# Shaping a Minibinder Against a Pseudovibrio Acetyltransferase-Domain Protein

The starting design is a three-helix minibinder of 76 residues. It rests its first and third helices against the target, a Pseudovibrio protein containing a GCN5-related N-acetyltransferase domain. All structures and outcomes here are computed predictions, plausible but untested by experiment.

Target sequence: MPVLQISPYTAEEHNELAALYADVASRTFAYDHTRFIHADQFQSLIEDEDVWVLRCEGEIVGFIGYYTPEHFLHSLYIRYTHHKRGFGRQALQFLLEHYGCAHELKVDRINQSALKFYEAMGYADVTAEADAHQTWLRLRSPAKIALKAAAAIAVGD

Starting binder sequence: SSGLAPGETEAEREAWQARKRDFYRKLIEEIDDPEVRAELERLYDEAVALLRQPGRDDEAQEVFFEMYDLAEEHMP

The two are predicted to dock like this:
């Protein structure tokens, strides 16, 4: 399984990440014809968040936008050419390890691919009953998506 | 730890395990390639065996992660 490299965002990466956002988000949210997706939105999308750049073998493959005051995972985008390589799980493991606490996020109910992914990662539906009619679910991470260091290395490689 | 999480009942743990078994069984059914399905079945049996042993839920979860990674590579 290829290893994801994760580093803090810098302004030098802005144009590439803005283009990546527009490409990935437009495919991800194609079901929503009312949603406006454009590279110009990237700057405001990441405002006041911790932003992490995801790389594989030197190539930018995605990014994370994380809102620290609420521990809310606002953005996790990975290039479609790099889906299905375990990068989503590696990104989530990094966040739990780096911030040291559970986080929450929202996923549209129609986005079955994302819902399946987060269920596999151990996320729980914490959508309030008052929001049962909403188009989204609110999910909470486990406290860890950690390998037992010694046992997992001995067993799971 | 090896047992129930703080505040978790035995019934809650059993429900969690049942959801894991159901989710991953369905995941296998989505895979057409017989060689990939065979490997997923082997991993599934390993993960379920670990769930039956006290204190090995984290090890079982790592095997389920391996299953998910493999299945994701071969889904349409």
């Amino acid at each position: 399984m290829p290893v994801l490299q994760i580093s803090p965002y810098t302004a030098e990466e802005h144009n590439e990440l803005a283009a990546l956002y527009a490409d990935v988000a437009s495919r991800t949210f194609a079901y929503d014809h009312t949603r406006f997706i454009h590279a110009d939105q990237f700057q405001s999308l990441i405002e006041d968040e911790d932003v992490w750049v995801l790389r594989c073998e030197g190539e930018i493959v995605g990014f994370i936008g994380y809102y620290t005051p609420e521990h809310f995972l606002h953005s996790l985008y990975i290039r479609y050419t790099h889906h299905k390589r375990g990068f989503g799980r590696q990104a989530l493991q990094f966040l739990l390890e780096h911030y040291g606490c559970a986080h929450e996020l929202k996923v549209d109910r129609i986005n079955q691919s994302a819902l399946k992914f987060y269920e596999a990662m151990g996320y729980a539906d914490v959508t309030a009953e008052a929001d049962a009619h909403q188009t989204w679910l609110r999910l909470r991470s486990p406290a860890k998506i950690a390998l037992k260091a010694a046992a997992a290395i001995a067993v799971g490689d | 730890s090896s047992g129930l999480a703080p505040g978790e009942t035995e019934a809650e743990r059993e429900a969690w395990q049942a959801r894991k078994r159901d989710f991953y069984r369905k995941l296998i059914e989505e895979i057409d390639d017989p060689e990939v399905r065979a490997e997923l079945e082997r991993l599934y049996d390993e993960a379920v065996a670990l769930l039956r042993q006290p204190g090995r839920d984290d090890e079982a979860q790592e095997v389920f992660f391996e299953m998910y990674d493999l299945a994701e590579e071969h889904m349409p």

On binder helix 1, Phe23 lies against the target's helical Lys116, Glu119 and Ala120, while Glu30 pairs with that lysine. Helix 3 supplies the aromatic rings of Phe65 and Tyr68, a hydrogen bond from Gln61 to the backbone of target Ala120, and a salt bridge from Asp69 to target Arg89. Each variant alters the baseline, meaning the best binder so far.

## 1. Glu72 to Arg

Glu72, on binder helix 3, rests against target Lys84. Replacing it with Arg is predicted to be unfavorable for binding. The variant has no reliable placement on the target, plausibly because a positive side chain now faces the lysine.

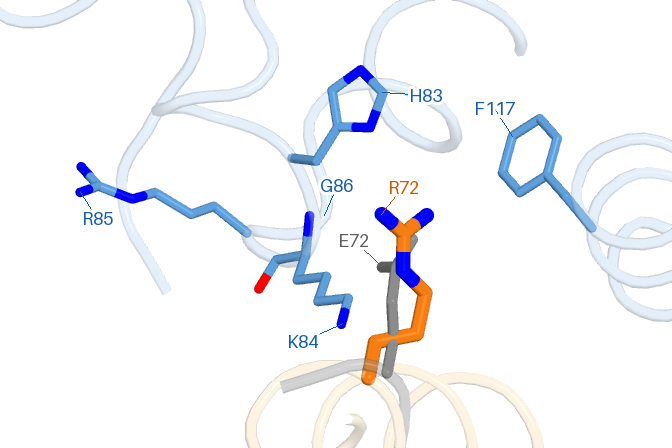
Glu72 to Arg, overlaid on the baseline pose near target Lys84 and Arg85, with the old side chain gray, the new orange and target residues blue. In every panel, a dashed line is a polar contact in that particular model; the text counts only contacts that most of the models share.

## 2. Asp58 to Phe and Tyr68 to Leu

On helix 3, Asp58 has no lasting partner, while Tyr68 covers target Phe117 and Ala120. With Phe58 and Leu68 in place, the modelled binder appears to underperform the baseline. Its position becomes uncertain. Leucine may cover this nonpolar patch less fully, although either replacement could be responsible.

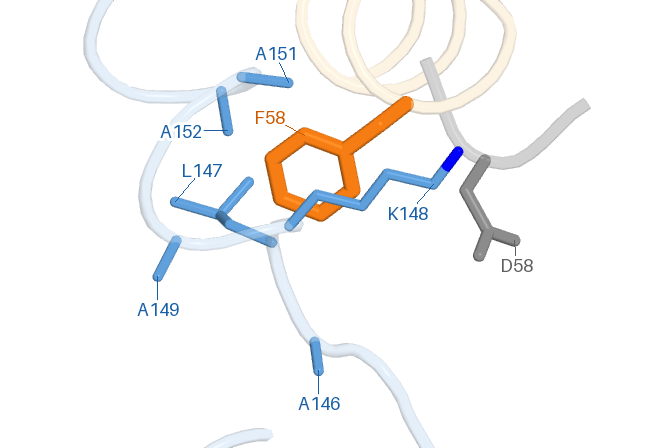
Asp58 to Phe, overlaid on the baseline pose near target Ala146, Leu147 and Lys148.

## 3. Glu30 to Lys and Glu72 to Lys

The binder's Glu30 and Glu72 meet target Lys116 and Lys84, respectively. Once both are lysines, affinity is expected to be lower. No dependable arrangement emerges. Each reversal would set like charges together, making repulsion a reasonable explanation.

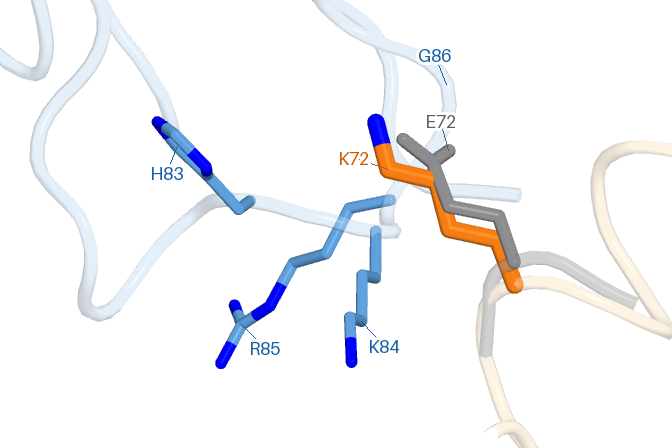
Glu72 to Lys, overlaid on the baseline pose near target Lys84 and Arg85.

## 4. Glu73 to Phe

Glu73, late in helix 3, only grazes target Lys84. The Phe73 variant is predicted to keep roughly the baseline's affinity and is not adopted. The ring also just brushes that lysine, suggesting a position too peripheral for added hydrophobic surface to matter.

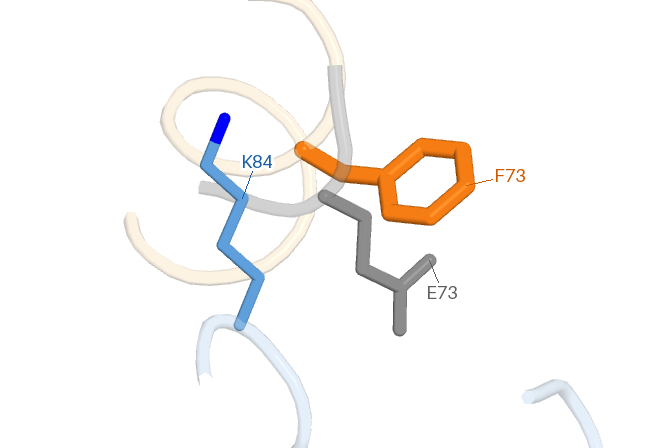
Glu73 to Phe beside target Lys84.

## 5. Phe23 to Asp and Tyr68 to Leu

The binder's Phe23 and Tyr68 both cover the target helix around Ala120. Their replacement with Asp and Leu is computed to be unfavorable, and the binder cannot be placed with confidence. Removing both rings probably sacrifices nonpolar packing, and the aspartate could repel target Glu119.

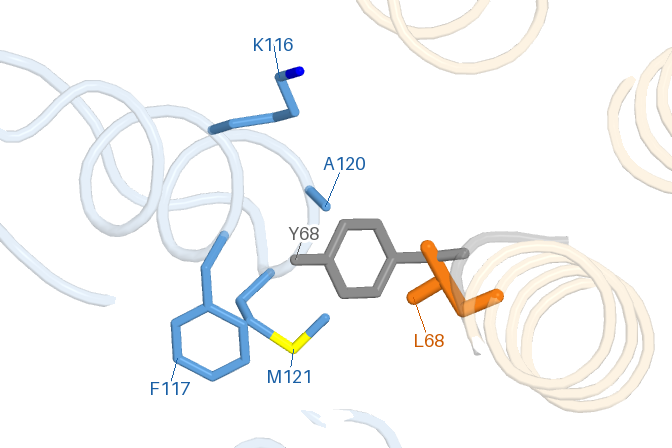
Tyr68 to Leu, overlaid on the baseline pose near target Phe117 and Ala120.

## 6. Glu46 to Thr and Asp69 to Trp

Glu46 on helix 2 makes no consistent contact, whereas Asp69 pairs with target Arg89. With Thr46 and Trp69 in place, the binder is predicted to underperform the baseline. Its contacts are unresolved. Exchanging a salt bridge for a bulky neutral ring is the likelier cause, though not an isolated one.

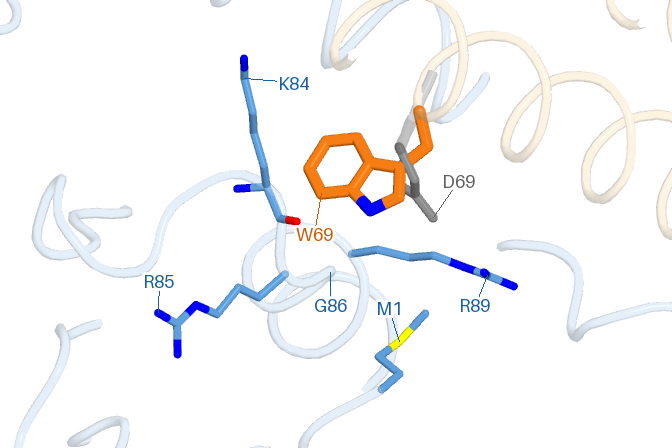
Asp69 to Trp near target Lys84, Arg85 and Arg89.

## 7. Arg52 to Glu and Phe65 to Asp

Arg52 on helix 2 lacks a regular partner, while Phe65 nestles among target Arg89, Met121 and Ile145. Once Glu52 and Asp65 are in the sequence, predicted affinity is lower. No clear binding mode remains, possibly because burying a carboxylate against methionine and isoleucine carries a desolvation cost.

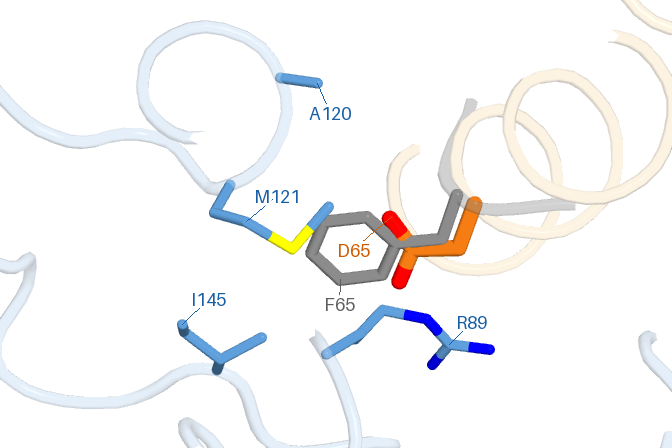
Phe65 to Asp, overlaid on the baseline pose among target Arg89, Met121 and Ile145.

## 8. Leu27 to Gly and Glu30 to Ile

On helix 1, Leu27 skims target Lys116 and Glu30 forms a salt bridge with it. The Gly27 and Ile30 variant is expected to lose affinity. Its placement is unreliable. Isoleucine cannot maintain the charge pair, and glycine may also loosen the helix.

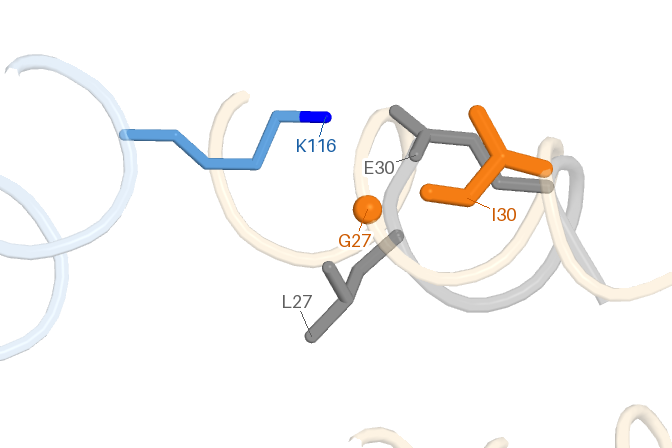
Leu27 to Gly and Glu30 to Ile, overlaid on the baseline pose beside target Lys116.

## 9. Tyr68 to Ile

The binder's Tyr68, lying over target Phe117 and Ala120, now changes alone. Isoleucine here is predicted to be unfavorable and leaves the complex poorly defined. Together with the leucine variants, this suggests that a shorter aliphatic group cannot stand in for the broad ring.

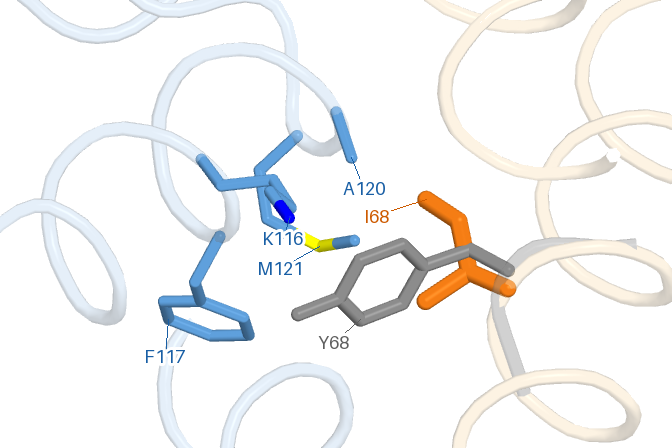
Tyr68 to Ile, overlaid on the baseline pose near target Phe117 and Ala120.

## 10. Tyr24 to Gly

Tyr24 on helix 1 makes only glancing contact with target Ala120. With Gly24 in place, the modelled binder appears to outbind the baseline by a wide margin, and it becomes the new baseline.

Glycine makes no lasting contact itself, but the binder shifts. Its Glu8 reaches target Ala143, and its Arg19 meets target Tyr123 and hydrogen-bonds to the backbone of Gly122. Binder Tyr68 leaves target Phe117, and binder Asp69 loses its salt bridge. Removing the ring may let the binder settle toward the target's loops.

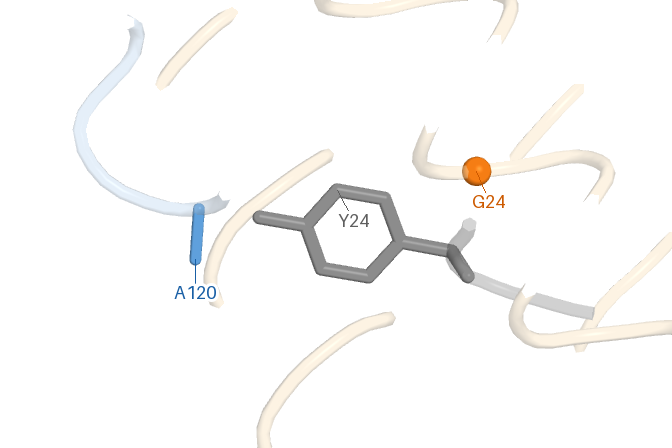
Tyr24 to Gly beside target Ala120.

## 11. Ala5 to Arg and Asp69 to Glu

Ala5, in the binder's opening loop, brushes target Ala143 and Lys144, while Asp69 now has no stable partner. Once Arg5 and Glu69 are in the sequence, affinity is predicted to be much lower. The binding geometry becomes doubtful. Arginine might repel target Lys144, but such light contacts do not readily explain so large a loss.

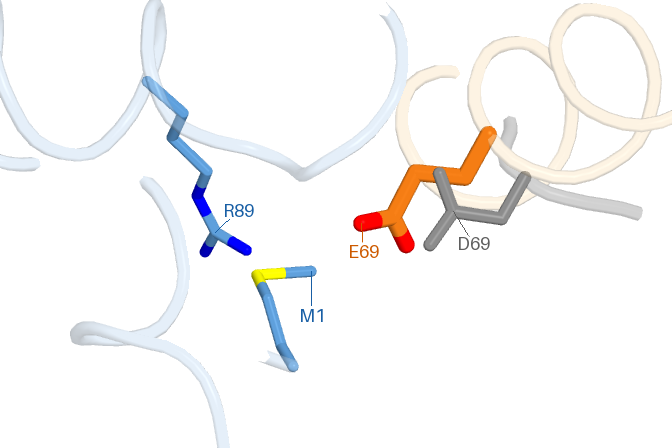
Asp69 to Glu near target Met1 and Arg89.

## 12. Gln61 to His

In the shifted binder, Gln61 lies against target Ile145 and Ala146. The His61 variant is expected to lose a great deal of affinity. No convincing complex results, perhaps because a rigid ring fits poorly so close to the target loop.

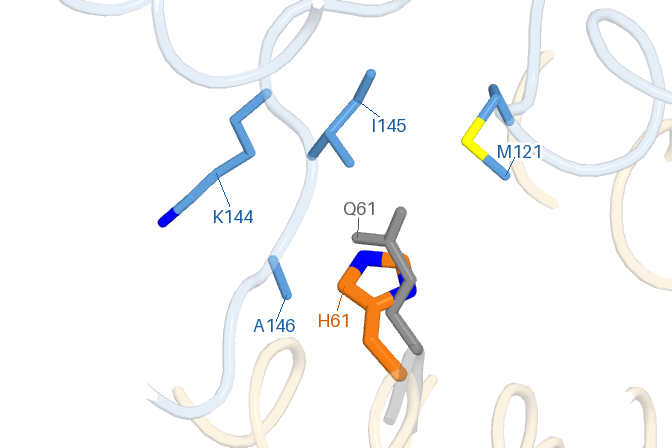
Gln61 to His, overlaid on the baseline pose near target Ile145 and Ala146.

## 13. Glu62 to Ala and Phe65 to His

Binder Glu62 pairs with target Arg89, rests on Leu147 and Lys148, and hydrogen-bonds to the latter's backbone. Binder Phe65 contacts target Arg89, Met121 and Ile145. Replacement with Ala and His is computed to be strongly unfavorable, leaving no trustworthy pose. The smaller, more polar histidine may suit this patch poorly, although alanine's share is unknown.

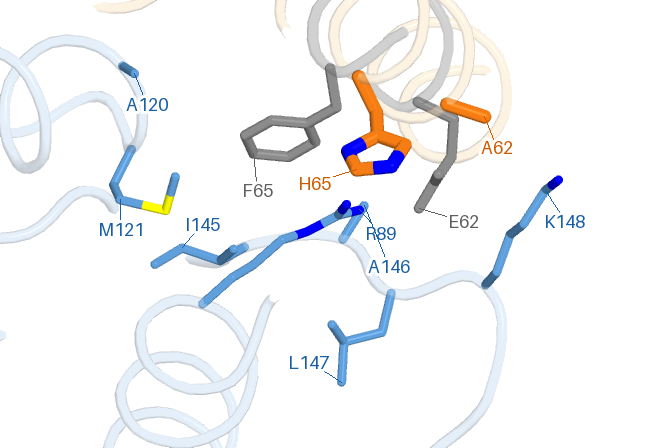
Glu62 to Ala and Phe65 to His, overlaid on the baseline pose near target Arg89, Met121 and Leu147.

## 14. Arg19 to Val and Phe23 to Tyr

Binder Arg19 bonds to the backbone of target Gly122 and lies along Tyr123 and Ala124. Binder Phe23 covers target Lys116, Glu119 and Ala120. With Val19 and Tyr23 in place, predicted binding falls far below the baseline, and the orientation is uncertain. Valine's side chain cannot hydrogen-bond, and tyrosine's hydroxyl may crowd the target helix.

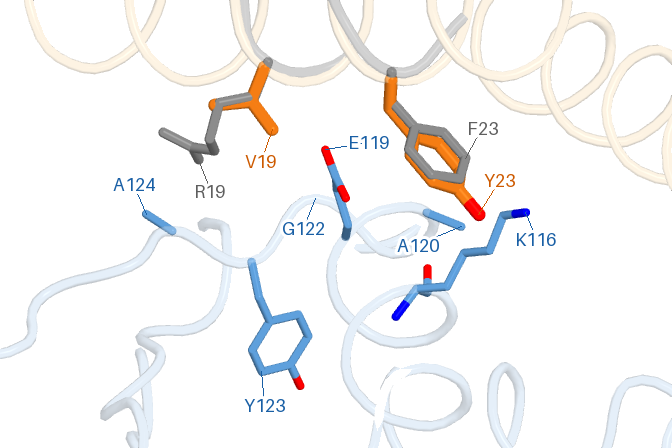
Arg19 to Val and Phe23 to Tyr, overlaid on the baseline pose near target Glu119, Ala120 and Gly122.

## 15. Gly3 to Asp and Glu62 to Val

Gly3 in the opening loop has no consistent contact, while Glu62 engages target Arg89, Leu147 and Lys148. Once Asp3 and Val62 are in the sequence, affinity is predicted to be much higher. Both enter the baseline.

Valine gives up the polar bonds but keeps the packing, and Asp3 finds no regular partner. Binder Phe65 gains contact with target Leu147, and binder Asp69 recovers its salt bridge to target Arg89. Removing the glutamate may free that arginine, though neither replacement is tested alone.

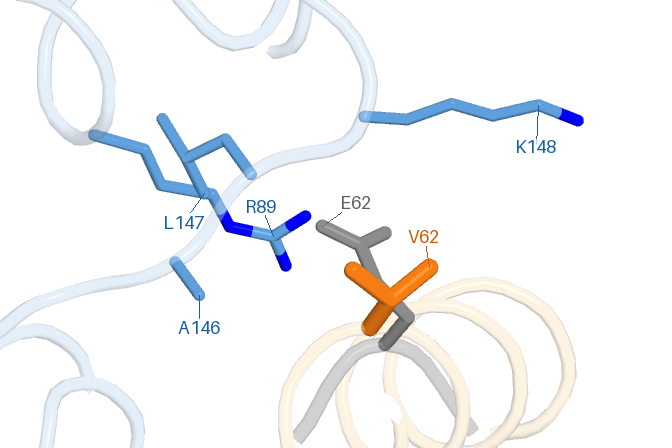
Glu62 to Val near target Arg89, Leu147 and Lys148.

## 16. Phe23 to Leu and Glu66 to Trp

Phe23 still covers the target helix, while Glu66 on binder helix 3 scarcely reaches target Lys148. The Leu23 and Trp66 variant is predicted to lose affinity sharply. Its new contacts cannot be assigned. Leucine may lack the necessary flat surface, or tryptophan may crowd the interface edge.

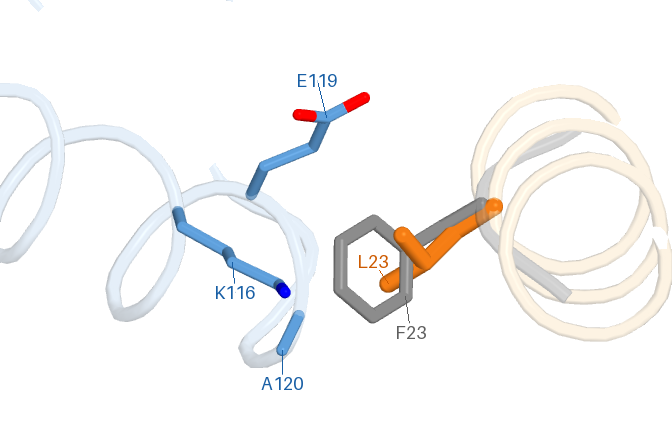
Phe23 to Leu, overlaid on the baseline pose near target Lys116, Glu119 and Ala120.

## 17. Gln61 to Trp and Phe65 to Tyr

Binder Gln61 touches target Ile145 and Ala146, and binder Phe65 sits among target Arg89, Met121, Ile145 and Leu147. Enlarging them to Trp and Tyr is computed to be highly unfavorable. No well-defined fit emerges, suggesting too little room at one or both sites.

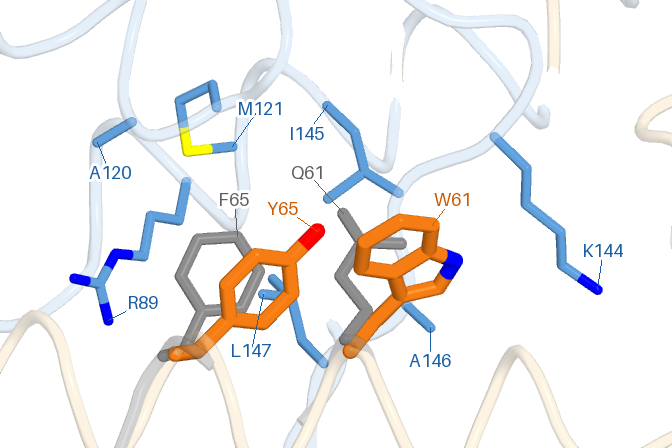
Gln61 to Trp and Phe65 to Tyr, overlaid on the baseline pose near target Met121, Ile145 and Ala146.

## 18. Gly24 to Tyr and Lys26 to Arg

On helix 1, Gly24 has no lasting contact and Lys26 pairs with target Glu119. With Tyr24 and Arg26 in place, the modelled binder appears to outbind the baseline. Both are carried forward.

Arginine preserves the salt bridge, while tyrosine now presses against target Ala120 and hydrogen-bonds to its backbone. Binder Asp22 approaches the like-charged target Glu119, and binder Asp58 loses its packing against target Lys144. The ring removed in variant 10 may be useful in the shifted pose, although Arg26 could also account for the gain.

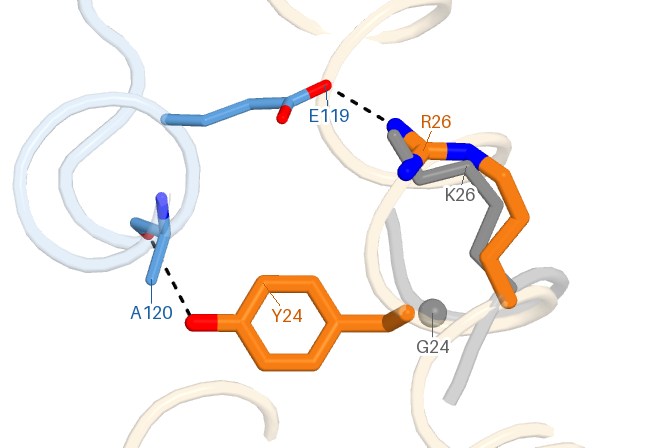
Gly24 to Tyr and Lys26 to Arg beside target Glu119 and Ala120.

## 19. Gln17 to Lys and Gln61 to Asp

Gln17 on helix 1 has no regular partner, while Gln61 rests on target Ile145 and Ala146. Once Lys17 and Asp61 are in the sequence, affinity is expected to be higher, and both are kept.

Lys17 remains unengaged, but Asp61 touches target Ala146 and hydrogen-bonds to its backbone. Target Lys144 gains a backbone hydrogen bond from binder Asp3 and packing from Ala5, although the binder's positive Arg13 also draws near. Binder Val62 and Phe65 lose their packing on target Leu147. A short acceptor may suit position 61 better than the rings tried earlier, but Lys17 could contribute.

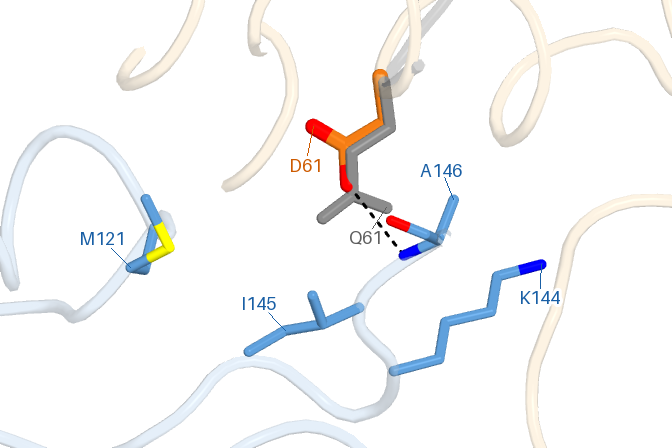
Gln61 to Asp near target Lys144, Ile145 and Ala146.

## What the target wants from a binder

Variant 19 is the best design, predicted to bind far better than the start. It carries Asp3, Lys17, Arg26, Asp61 and Val62, with the original Tyr24 restored.

Final binder sequence: SSDLAPGETEAEREAWKARKRDFYRRLIEEIDDPEVRAELERLYDEAVALLRQPGRDDEADVVFFEMYDLAEEHMP

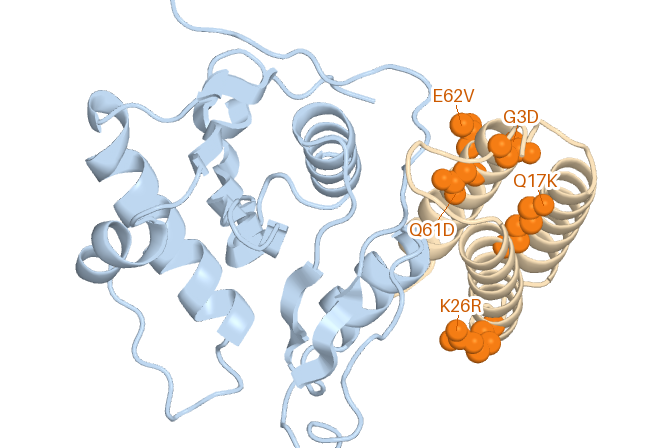
The final complex, with the target pale blue, the binder pale orange and side chains that differ from the start as orange spheres.

The predictions favor an aromatic center: binder Phe23 against the helix bearing target Ala120, binder Phe65 against target Met121 and Ile145, and Tyr68 alongside. Around it, they favor complementary charges, with binder Arg26, Glu30, Asp69 and Glu72 facing target Glu119, Lys116, Arg89 and Lys84, respectively. Binder Arg19, Tyr24 and Asp61 supply hydrogen bonds to the target backbone, and a compact valine suits position 62.

The predictions argue against positive charge at binder position 72, aliphatic replacements at 68 and rings at 61. Every variant that alters Arg19, Phe23, Glu30, Phe65 or Asp69 also fares worse, though always with a second replacement present. These preferences can depend on the pose, so a position is worth revisiting after the binder shifts.